The target was phosphoribosyl-AMP cyclohydrolase from bacteria.

Target sequence: MRPDFERNGGLIRVIAQDAVTYEVLMDAFMSEEAFDETMRTGRVVYYSRSRMRIWRKGEESGHVQLVRSIRINCNRDALLILVEQVGLAACHDGYRSCYYREITDDGWKVISERVFDPQVVYGKKGT

Starting antibody Fv, with heavy (HC) and light (LC) chains each numbered sequentially: VH: QVQLQQPGTELVKPGASVKLSCKASGYTFTFYADHWVKQRPGQGLEWIGHIIDLVDLINYNEKFKRMATLTVDKSSSTAYMQLSSLTSEDSAVYYCARNSLTYGGAMEYWGQGTSVTVSS VL: EIQMTQTTSSLSASLGDRVTISCRASQDVSYLLNWYQQKPDGTVKLLIYYASRLYSGVPSRFSGSGSGTDYSLTISNLEQEDIATYFCQQNDSKVWTFGGGTKLEIK

The two are predicted to dock like this:
């Protein structure tokens, strides 16, 4: 059985979740090519819609996501991937999770601590 | 827990084909991937290819693509590699290996190898 | 295809020694590098995956390190059972390749 890439124009949604803590780390998209590379390598590979190309998350920083379990939704158009997040952060903004803001009575609040400085890691490369 | 059983030896004539088997026990048939590796005496290991049957994916090393065919029989928990048009250069030990999803990039369990001898 | 080089084909050491086995890739393999142990009887076991992750059940005296094109396996406090040939292997490309192996003997 393969994911249904045709349902949403060649892409499926992927949610990456920490395999130990079950923290949701991020969500992104996966093309059929990215899915096949993920299966071959055991490292999660995404598709960047903004750049229109394969996104090998962490290939430069070393902050890759190692596959521990893959679940598919009932429509076969989304994956939940339980991962070991190598390094401290899944998020480009330096947080463990991209879901670091929570709505409160006083508005959106940052609810976690930054685990690295994005300016040091990404600032000089422009990405 | 997982054991991969391979025949110990196969004696084959030049130009013939052989079908090598790799039977799993202790794990029924939700294996993630089945790999095949060649080792000639005094030489290193060569990856032949793998089959990830659950997602209908087969990848070959181009060097072996013309002579090797990988299949899986889920009902018997057995992986197969057929080698065709054998020559003396194909005399080697052939290992099967398998991995779970967690180690999808690494060959986790190995069989003991089948020694294939091609001679006239 | 990515070529993997283990320049030391054979190594002798004493029990209790620390040994380091080197592996060089012809291009950056982005930590997608694994280490295997092949015993003299032909038995092969996974030791290290993703450059530095210890496989379940492998003694902690084994460790892996490296990045880019240069990787190494270190065995501390060498034991008799560590007599084997050690292979590195990359899985960054579609075609997986092994190093030539480093045979370890104990004096």
């Amino acid at each position: 059985m393969r994911p249904d890439f045709e349902r949403n124009g060649g892409l499926i949604r992927v949610i990456a979740q920490d395999a130990v803590t079950y923290e949701v780390l991020m969500d992104a998209f996966m093309s059929e090519e990215a899915f096949d590379e993920t299966m071959r390598t055991g490292r999660v590979v995404y598709y960047s819609r903004s750049r229109m190309r394969i996104w090998r998350k962490g290939e430069e920083s070393g902050h890759v996501q190692l596959v521990r379990s893959i679940r598919i939704n009932c429509n076969r158009d989304a994956l939940l991937i339980l991962v070991e997040q190598v390094g401290l952060a899944a998020c480009h903004d330096g947080y463990r999770s991209c879901y670091y803001r929570e709505i409160t009575d006083d508005g959106w609040k940052v609810i976690s601590e930054r685990v690295f400085d994005p300016q040091v890691v990404y600032g000089k490369k422009g990405t | 827990q997982v054991q991969l059983q391979q025949p110990g030896t196969e004696l084959v004539k030049p130009g013939a084909s052989v079908k090598l088997s790799c039977k799993a026990s202790g794990y029924t048939f939700t294996f993630y991937a089945d790999h095949w590796v060649k080792q000639r005496p005094g030489q290193g290991l060569e990856w032949i290819g793998h089959i990830i049957d659950l997602v209908d994916l087969i990848n070959y090393n181009e060097k072996f693509k013309r002579m090797a065919t990988l299949t899986v029989d889920k009902s018997s928990s057995t992986a197969y590699m057929q080698l065709s048009s054998l020559t003396s250069e194909d005399s080697a030990v052939y290992y099967c290996a398998r991995n779970s999803l967690t180690y999808g990039g690494a060959m986790e369990y190995w069989g003991q190898g089948t020694s294939v001898t091609v001679s006239s | 295809e990515i070529q993997m080089t283990q320049t030391t084909s054979s190594l002798s050491a004493s029990l209790g020694d620390r040994v380091t086995i080197s592996c060089r890739a012809s291009q950056d393999v982005s930590y997608l590098l694994n280490w295997y142990q092949q015993k003299p009887d032909g038995t092969v076991k996974l030791l290290i995956y993703y450059a530095s992750r210890l496989y379940s059940g492998v003694p902690s005296r084994f460790s892996g390190s490296g990045s880019g094109t240069d990787y190494s396996l270190t065995i501390s406090n060498l034991e008799q059972e560590d007599i084997a040939t050690y292979f590195c292997q990359q899985n960054d490309s579609k075609v997986w390749t092994f190093g030539g192996g480093t045979k370890l003997e104990i004096k």

All structures and binding outcomes described here were computed, not measured.

## Design 1

LC Y50W was combined with LC N91D. LC Tyr50 had packed against target Val64 and Leu66, while LC Asn91 had hydrogen-bonded to the target Thr41 backbone. The pair was predicted to diminish binding. Tryptophan kept the same partners, but aspartate lost the hydrogen bond, plausibly because a carboxylate cannot donate one. The starting antibody remained the working design.

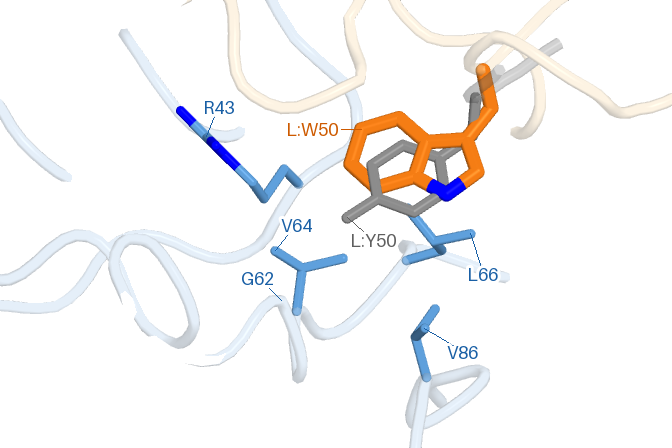
LC Y50W is shown near target Val64 and Leu66, with the old side chain gray, the new one orange and target residues blue. Only one of the repeated predictions is pictured each time, with dashes for its possible hydrogen bonds; the text counts only contacts that most of the models share.

## Design 2

The substitutions were HC N59S, LC L32F and LC Y49F. HC Asn59 had rested on target Arg40, LC Leu32 had met target Thr41 and Arg43, and LC Tyr49 had grazed target Arg68. The predicted effect was negative, and none was kept. HC Ser59 hydrogen-bonded to Arg40, LC Phe32 traded Thr41 for target Leu66, and LC Phe49 made no stable contact. LC Lys94 also lost its packing on Arg40, so the new bond may not have offset the losses.

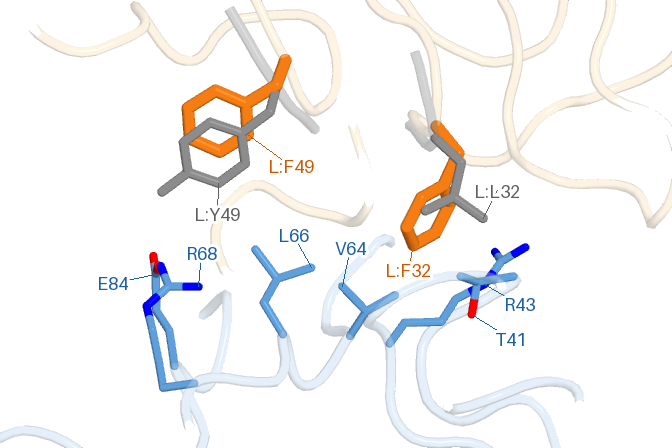
LC L32F and Y49F are shown with target Thr41, Arg43, Leu66 and Arg68.

## Design 3

LC W96Y replaced a CDR3 tryptophan that had only brushed target Arg40. The variant was expected to be a stronger binder and became the working design. Tyrosine packed against Arg40 and hydrogen-bonded to its backbone. The smaller ring and its hydroxyl probably fitted this spot better than the indole.

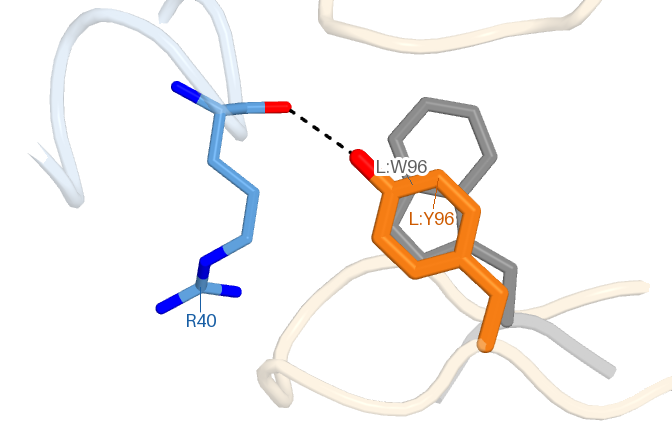
LC W96Y is shown beside target Arg40.

## Design 4

HC L57W and G104R were made with LC K94V. HC Leu57 had contacted target Asp36, HC Gly104 had skimmed target Thr41 and Gly42, and LC Lys94 had lain against target Arg40. This combination was expected to be a weaker binder and was dropped. HC Trp57 added packing on Arg40, and LC Val94 still touched it. HC Arg104 hydrogen-bonded to the target backbone at Gly42 and Val67. Although some LC packing was lost, the contacts did not clearly explain the decline.

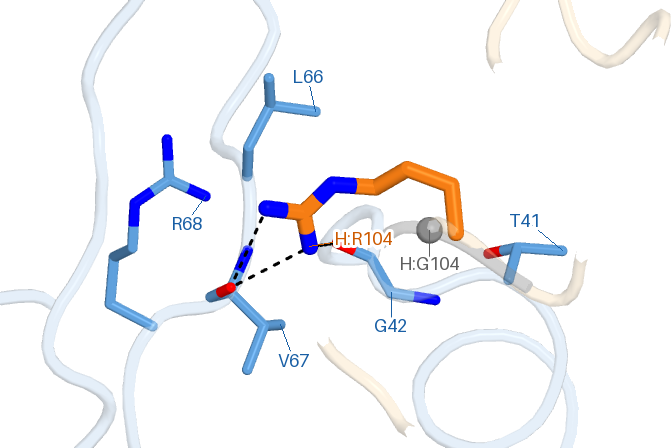
HC G104R is shown near target Gly42, Leu66 and Val67.

## Design 5

HC L54M altered a CDR2 residue whose backbone had hydrogen-bonded to that of target Met1. The predicted effect was neutral, so leucine stayed. Methionine preserved the bond, as might be expected of a contact that used no side-chain atoms.

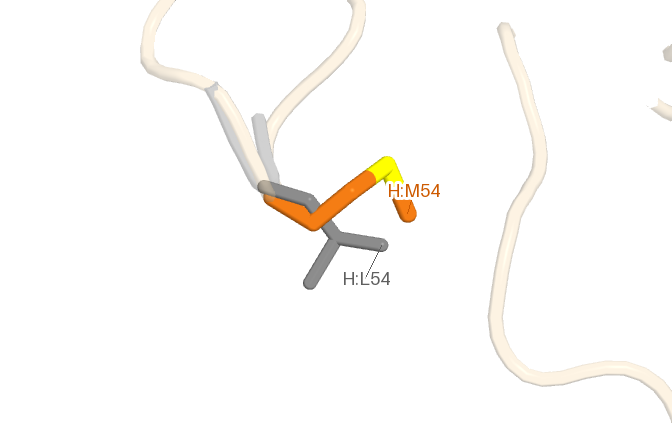
HC L54M is shown, with no target residue close enough to draw.

## Design 6

HC L101E accompanied LC S30V and Y96T. HC Leu101 had packed on target Met39 and Val67, LC Ser30 had touched target Glu59, and LC Tyr96 had held target Arg40 by packing and a backbone hydrogen bond. The set was predicted to diminish binding sharply and was discarded. No reliable complex was modelled. Placing a charge against a hydrophobic patch and removing the tyrosine were both plausible causes, but they could not be separated.

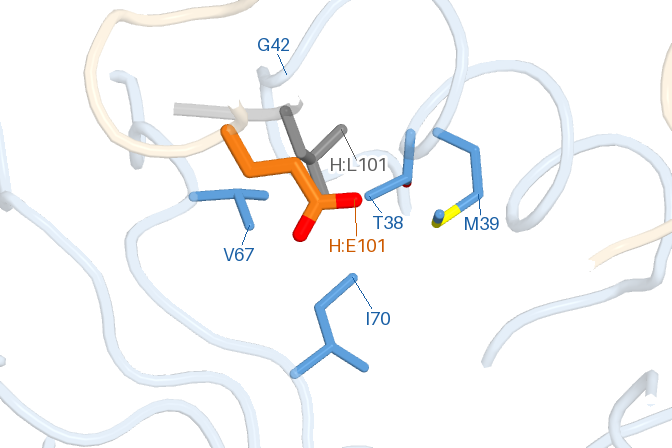
HC L101E is shown with target Met39, Val67 and Ile70.

## Design 7

Phenylalanine was introduced twice, as LC L32F and Y50F. LC Leu32 had sat against target Thr41, and LC Tyr50 against target Val64 and Leu66. The predicted effect was negative, leaving the working design unchanged. LC Phe50 additionally reached target Val86, while LC Phe32 touched target Arg43 instead of Thr41. Both designs containing L32F had lost Thr41 packing there, suggesting a poor fit for the ring, though it was never tested alone.

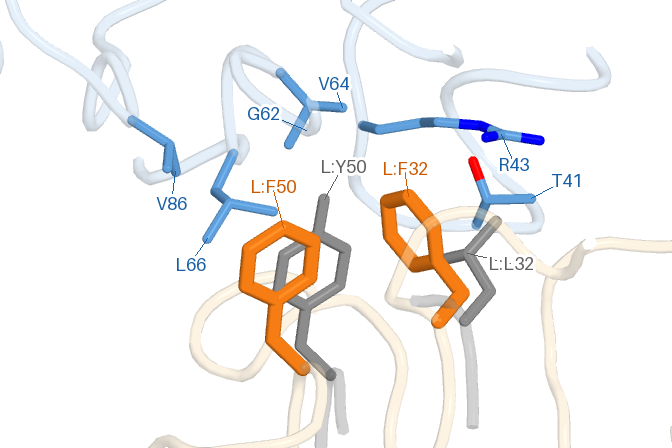
LC Y50F and L32F are shown with target Thr41, Arg43, Val64 and Leu66.

## Design 8

This design combined LC L32I, S93L and K94F. LC Leu32 had contacted target Thr41, the LC Ser93 backbone had hydrogen-bonded to target Arg40, and LC Lys94 had packed on that arginine. It was expected to be a far weaker binder and was not retained. Its placement on the target was too uncertain to assign contacts. Bulky hydrophobic groups may have disturbed the CDR3 backbone beside Arg40.

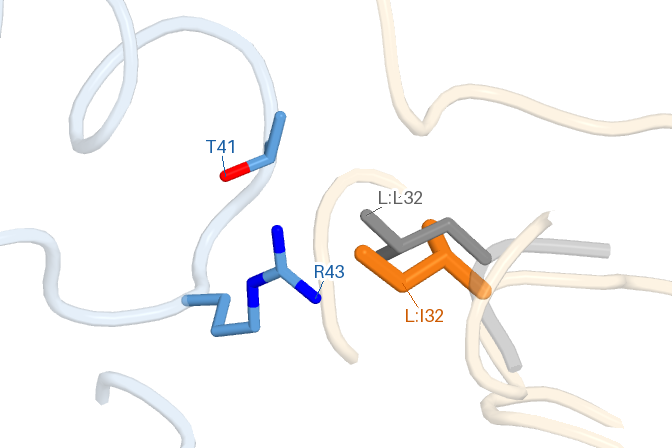
LC L32I is shown near target Thr41 and Arg43.

## Design 9

HC T102F changed a CDR3 residue that had packed on target Arg68 and hydrogen-bonded to it through its own backbone. Predicted binding was essentially unchanged, and threonine was kept. Phenylalanine maintained both interactions, suggesting that the backbone mattered more here than side-chain size.

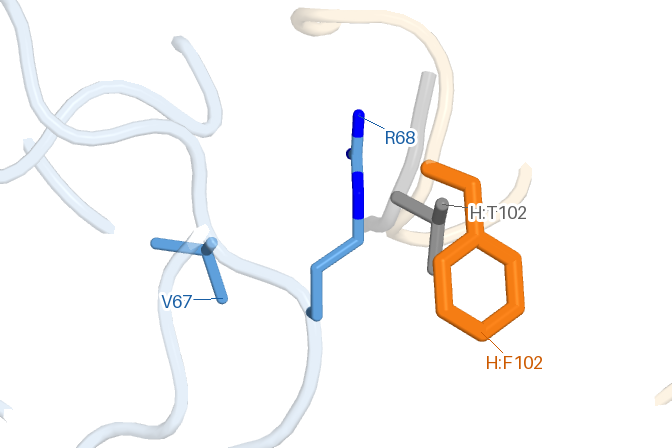
HC T102F is shown beside target Val67 and Arg68.

## Design 10

HC G104K was paired with LC D92Y. HC Gly104 had made little contact with target Thr41 and Gly42. LC Asp92 had formed a salt bridge with target Arg43 and a backbone hydrogen bond to target Arg40, but lay near the like-charged target Glu37. Together they were predicted to boost binding, and both entered the working design.

HC Lys104 packed on Gly42 and target Leu66 and hydrogen-bonded to the target Val67 backbone. LC Tyr92 kept the Arg40 bond and both packed on and hydrogen-bonded to target Glu59, while LC Ser30 and Tyr50 gained hydrogen bonds to Arg43. These gains and reduced charge repulsion may have outweighed the lost salt bridge.

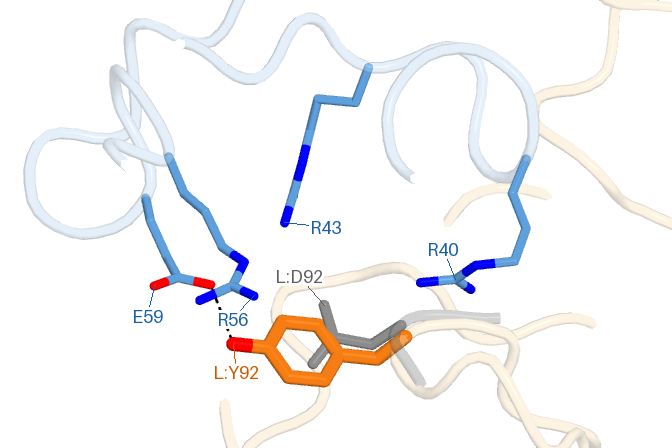
LC D92Y is shown with target Arg40, Arg43 and Glu59.

## Design 11

HC Y103L was tested with the reversion HC K104G. HC Tyr103 had no persistent target contact, whereas HC Lys104 had engaged target Gly42, Leu66 and Val67. The predicted effect was positive, and both were carried forward. HC Leu103 stayed clear of the target and glycine gave up most of lysine's contact. However, HC Phe31 and Ile52 gained packing on target Met39, and HC Thr102 on target Arg68. The loops may have settled more favorably, and lysine was evidently dispensable in this setting.

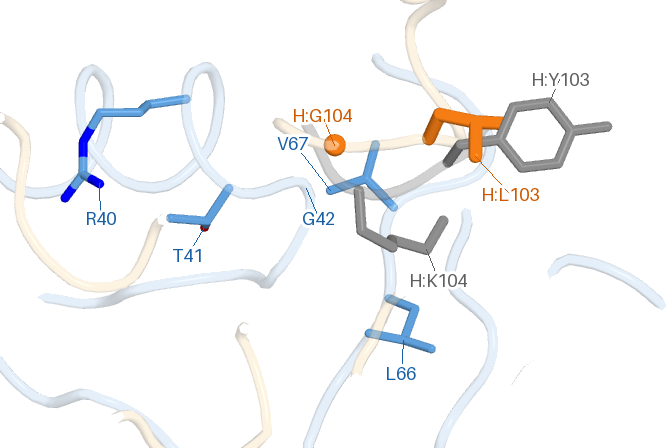
HC K104G and Y103L are shown near target Gly42, Leu66 and Val67.

## Design 12

HC N99G removed a CDR3 side chain with no lasting target contact. The substitution was predicted to leave binding much as it was and was not adopted. Glycine also made no contact, and extra packing by HC Leu101 on target Met39 and Gly42 brought no evident benefit.

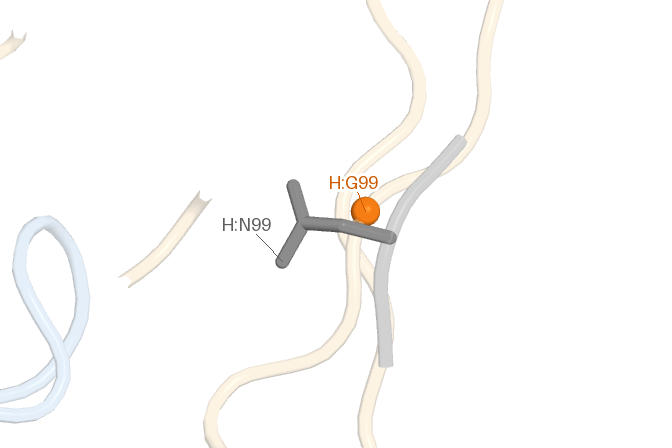
HC N99G is shown, with no target residue within drawing range.

## Design 13

HC I52V and V55T altered two CDR2 residues that had both packed on target Met39. HC Val55 had also touched target Phe35 and made a backbone hydrogen bond to target Arg2. The predicted effect was strongly negative, and the pair was set aside. HC Val52 lost steady contact, and HC Thr55 only rested against Arg2. HC His50 and Leu57 also lost their packing on target Arg40 and Asp36. Shortening one side chain and making the other polar probably loosened the loop's hydrophobic hold on the helix.

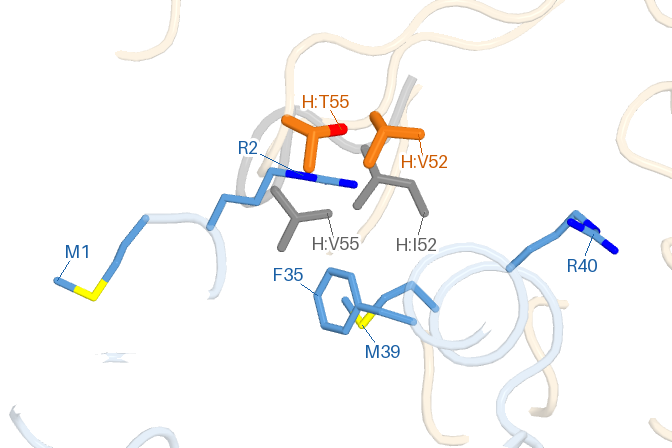
HC V55T and I52V are shown with target Arg2, Phe35 and Met39.

## Design 14

HC L54A and G104Q were combined with LC V95S. HC Leu54 had bonded backbone to backbone with target Met1, HC Gly104 had lightly touched target Arg40 through Gly42, and LC Val95 had no stable contact. The result was expected to be a stronger binder and became the working design.

HC Ala54 kept its bond, and LC Ser95 remained off the target. HC Gln104 hydrogen-bonded to the Gly42 backbone and packed on Gly42 and target Leu66. Nearby, HC Leu101 gained target Ser69 and Ile70, and HC Thr102 made its backbone bond to target Arg68. Glutamine may have helped by filling this space without adding charge, but its contribution was not isolated.

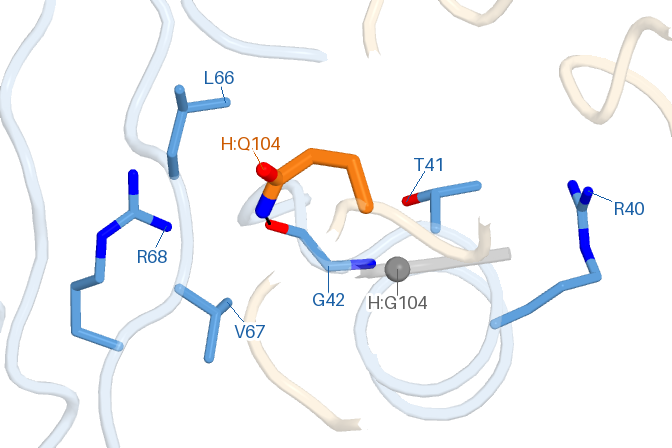
HC G104Q is shown with target Gly42, Leu66 and Val67.

## Design 15

HC L57P replaced the leucine lying against target Asp36. It was predicted to diminish binding, so leucine was retained. Proline left Asp36 and only grazed target Arg2, while HC Ile52 and Val55 lost their packing on target Met39. Its rigid ring likely distorted CDR2.

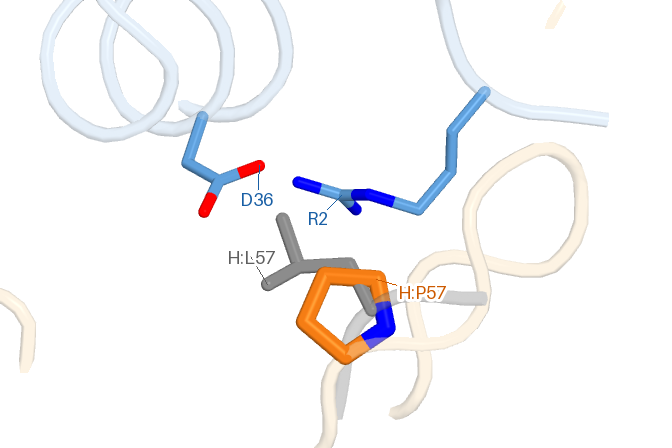
HC L57P is shown near target Arg2 and Asp36.

## Design 16

HC T102P targeted the threonine that had packed on target Arg68 and bonded to it through the main chain. The variant was expected to be a weaker binder and was not kept. Proline scarcely touched target Val67 and Arg68, and HC Gln104 lost its target Gly42 bond and Leu66 packing. Unlike threonine or phenylalanine, proline lacks a backbone NH and restricts loop geometry, either of which could explain the loss.

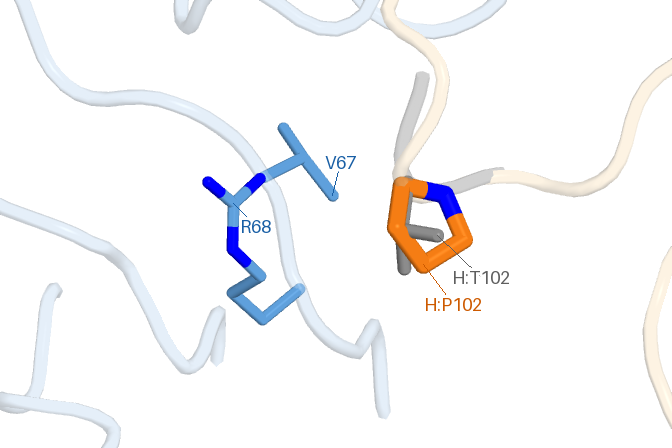
HC T102P is shown beside target Val67 and Arg68.

## What the predictions favored

Design 14 was the best overall and was expected to be a much stronger binder than the starting antibody. It carried HC L54A, Y103L and G104Q, and LC D92Y, V95S and W96Y.

Final sequence: VH: QVQLQQPGTELVKPGASVKLSCKASGYTFTFYADHWVKQRPGQGLEWIGHIIDAVDLINYNEKFKRMATLTVDKSSSTAYMQLSSLTSEDSAVYYCARNSLTLQGAMEYWGQGTSVTVSS VL: EIQMTQTTSSLSASLGDRVTISCRASQDVSYLLNWYQQKPDGTVKLLIYYASRLYSGVPSRFSGSGSGTDYSLTISNLEQEDIATYFCQQNYSKSYTFGGGTKLEIK

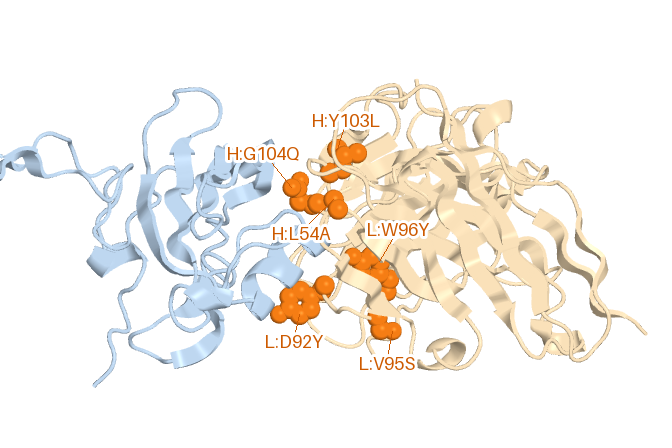
The final complex is shown with the target pale blue, the binder pale orange and the changed side chains as orange spheres.

The predictions favored hydrophobic side chains on two target patches: HC Phe31, Ile52 and Val55 around Met39, and HC Leu101 on Val67, Ser69 and Ile70. HC Leu57 covered target Asp36. Backbone bonds from HC positions 54 and 102 tolerated varied side chains, and neutral HC Gln104 fitted against target Gly42 and Leu66, though its individual benefit remained uncertain.

On the LC, the predictions favored tyrosine at position 96 against target Arg40, the only gain traced to a single substitution. The backbone of LC residues 91 to 93 also bonded to Arg40, while hydroxyl-bearing LC Ser30, Tyr50 and Tyr92 engaged target Arg43 and Glu59.

Proline at HC 57 or 102 was disfavored. Evidence from combined substitutions also argued against smaller or polar residues at HC 52 and 55, a charge at HC 101, replacement of LC Leu32 or Tyr50, and bulky hydrophobic residues at LC 93 and 94.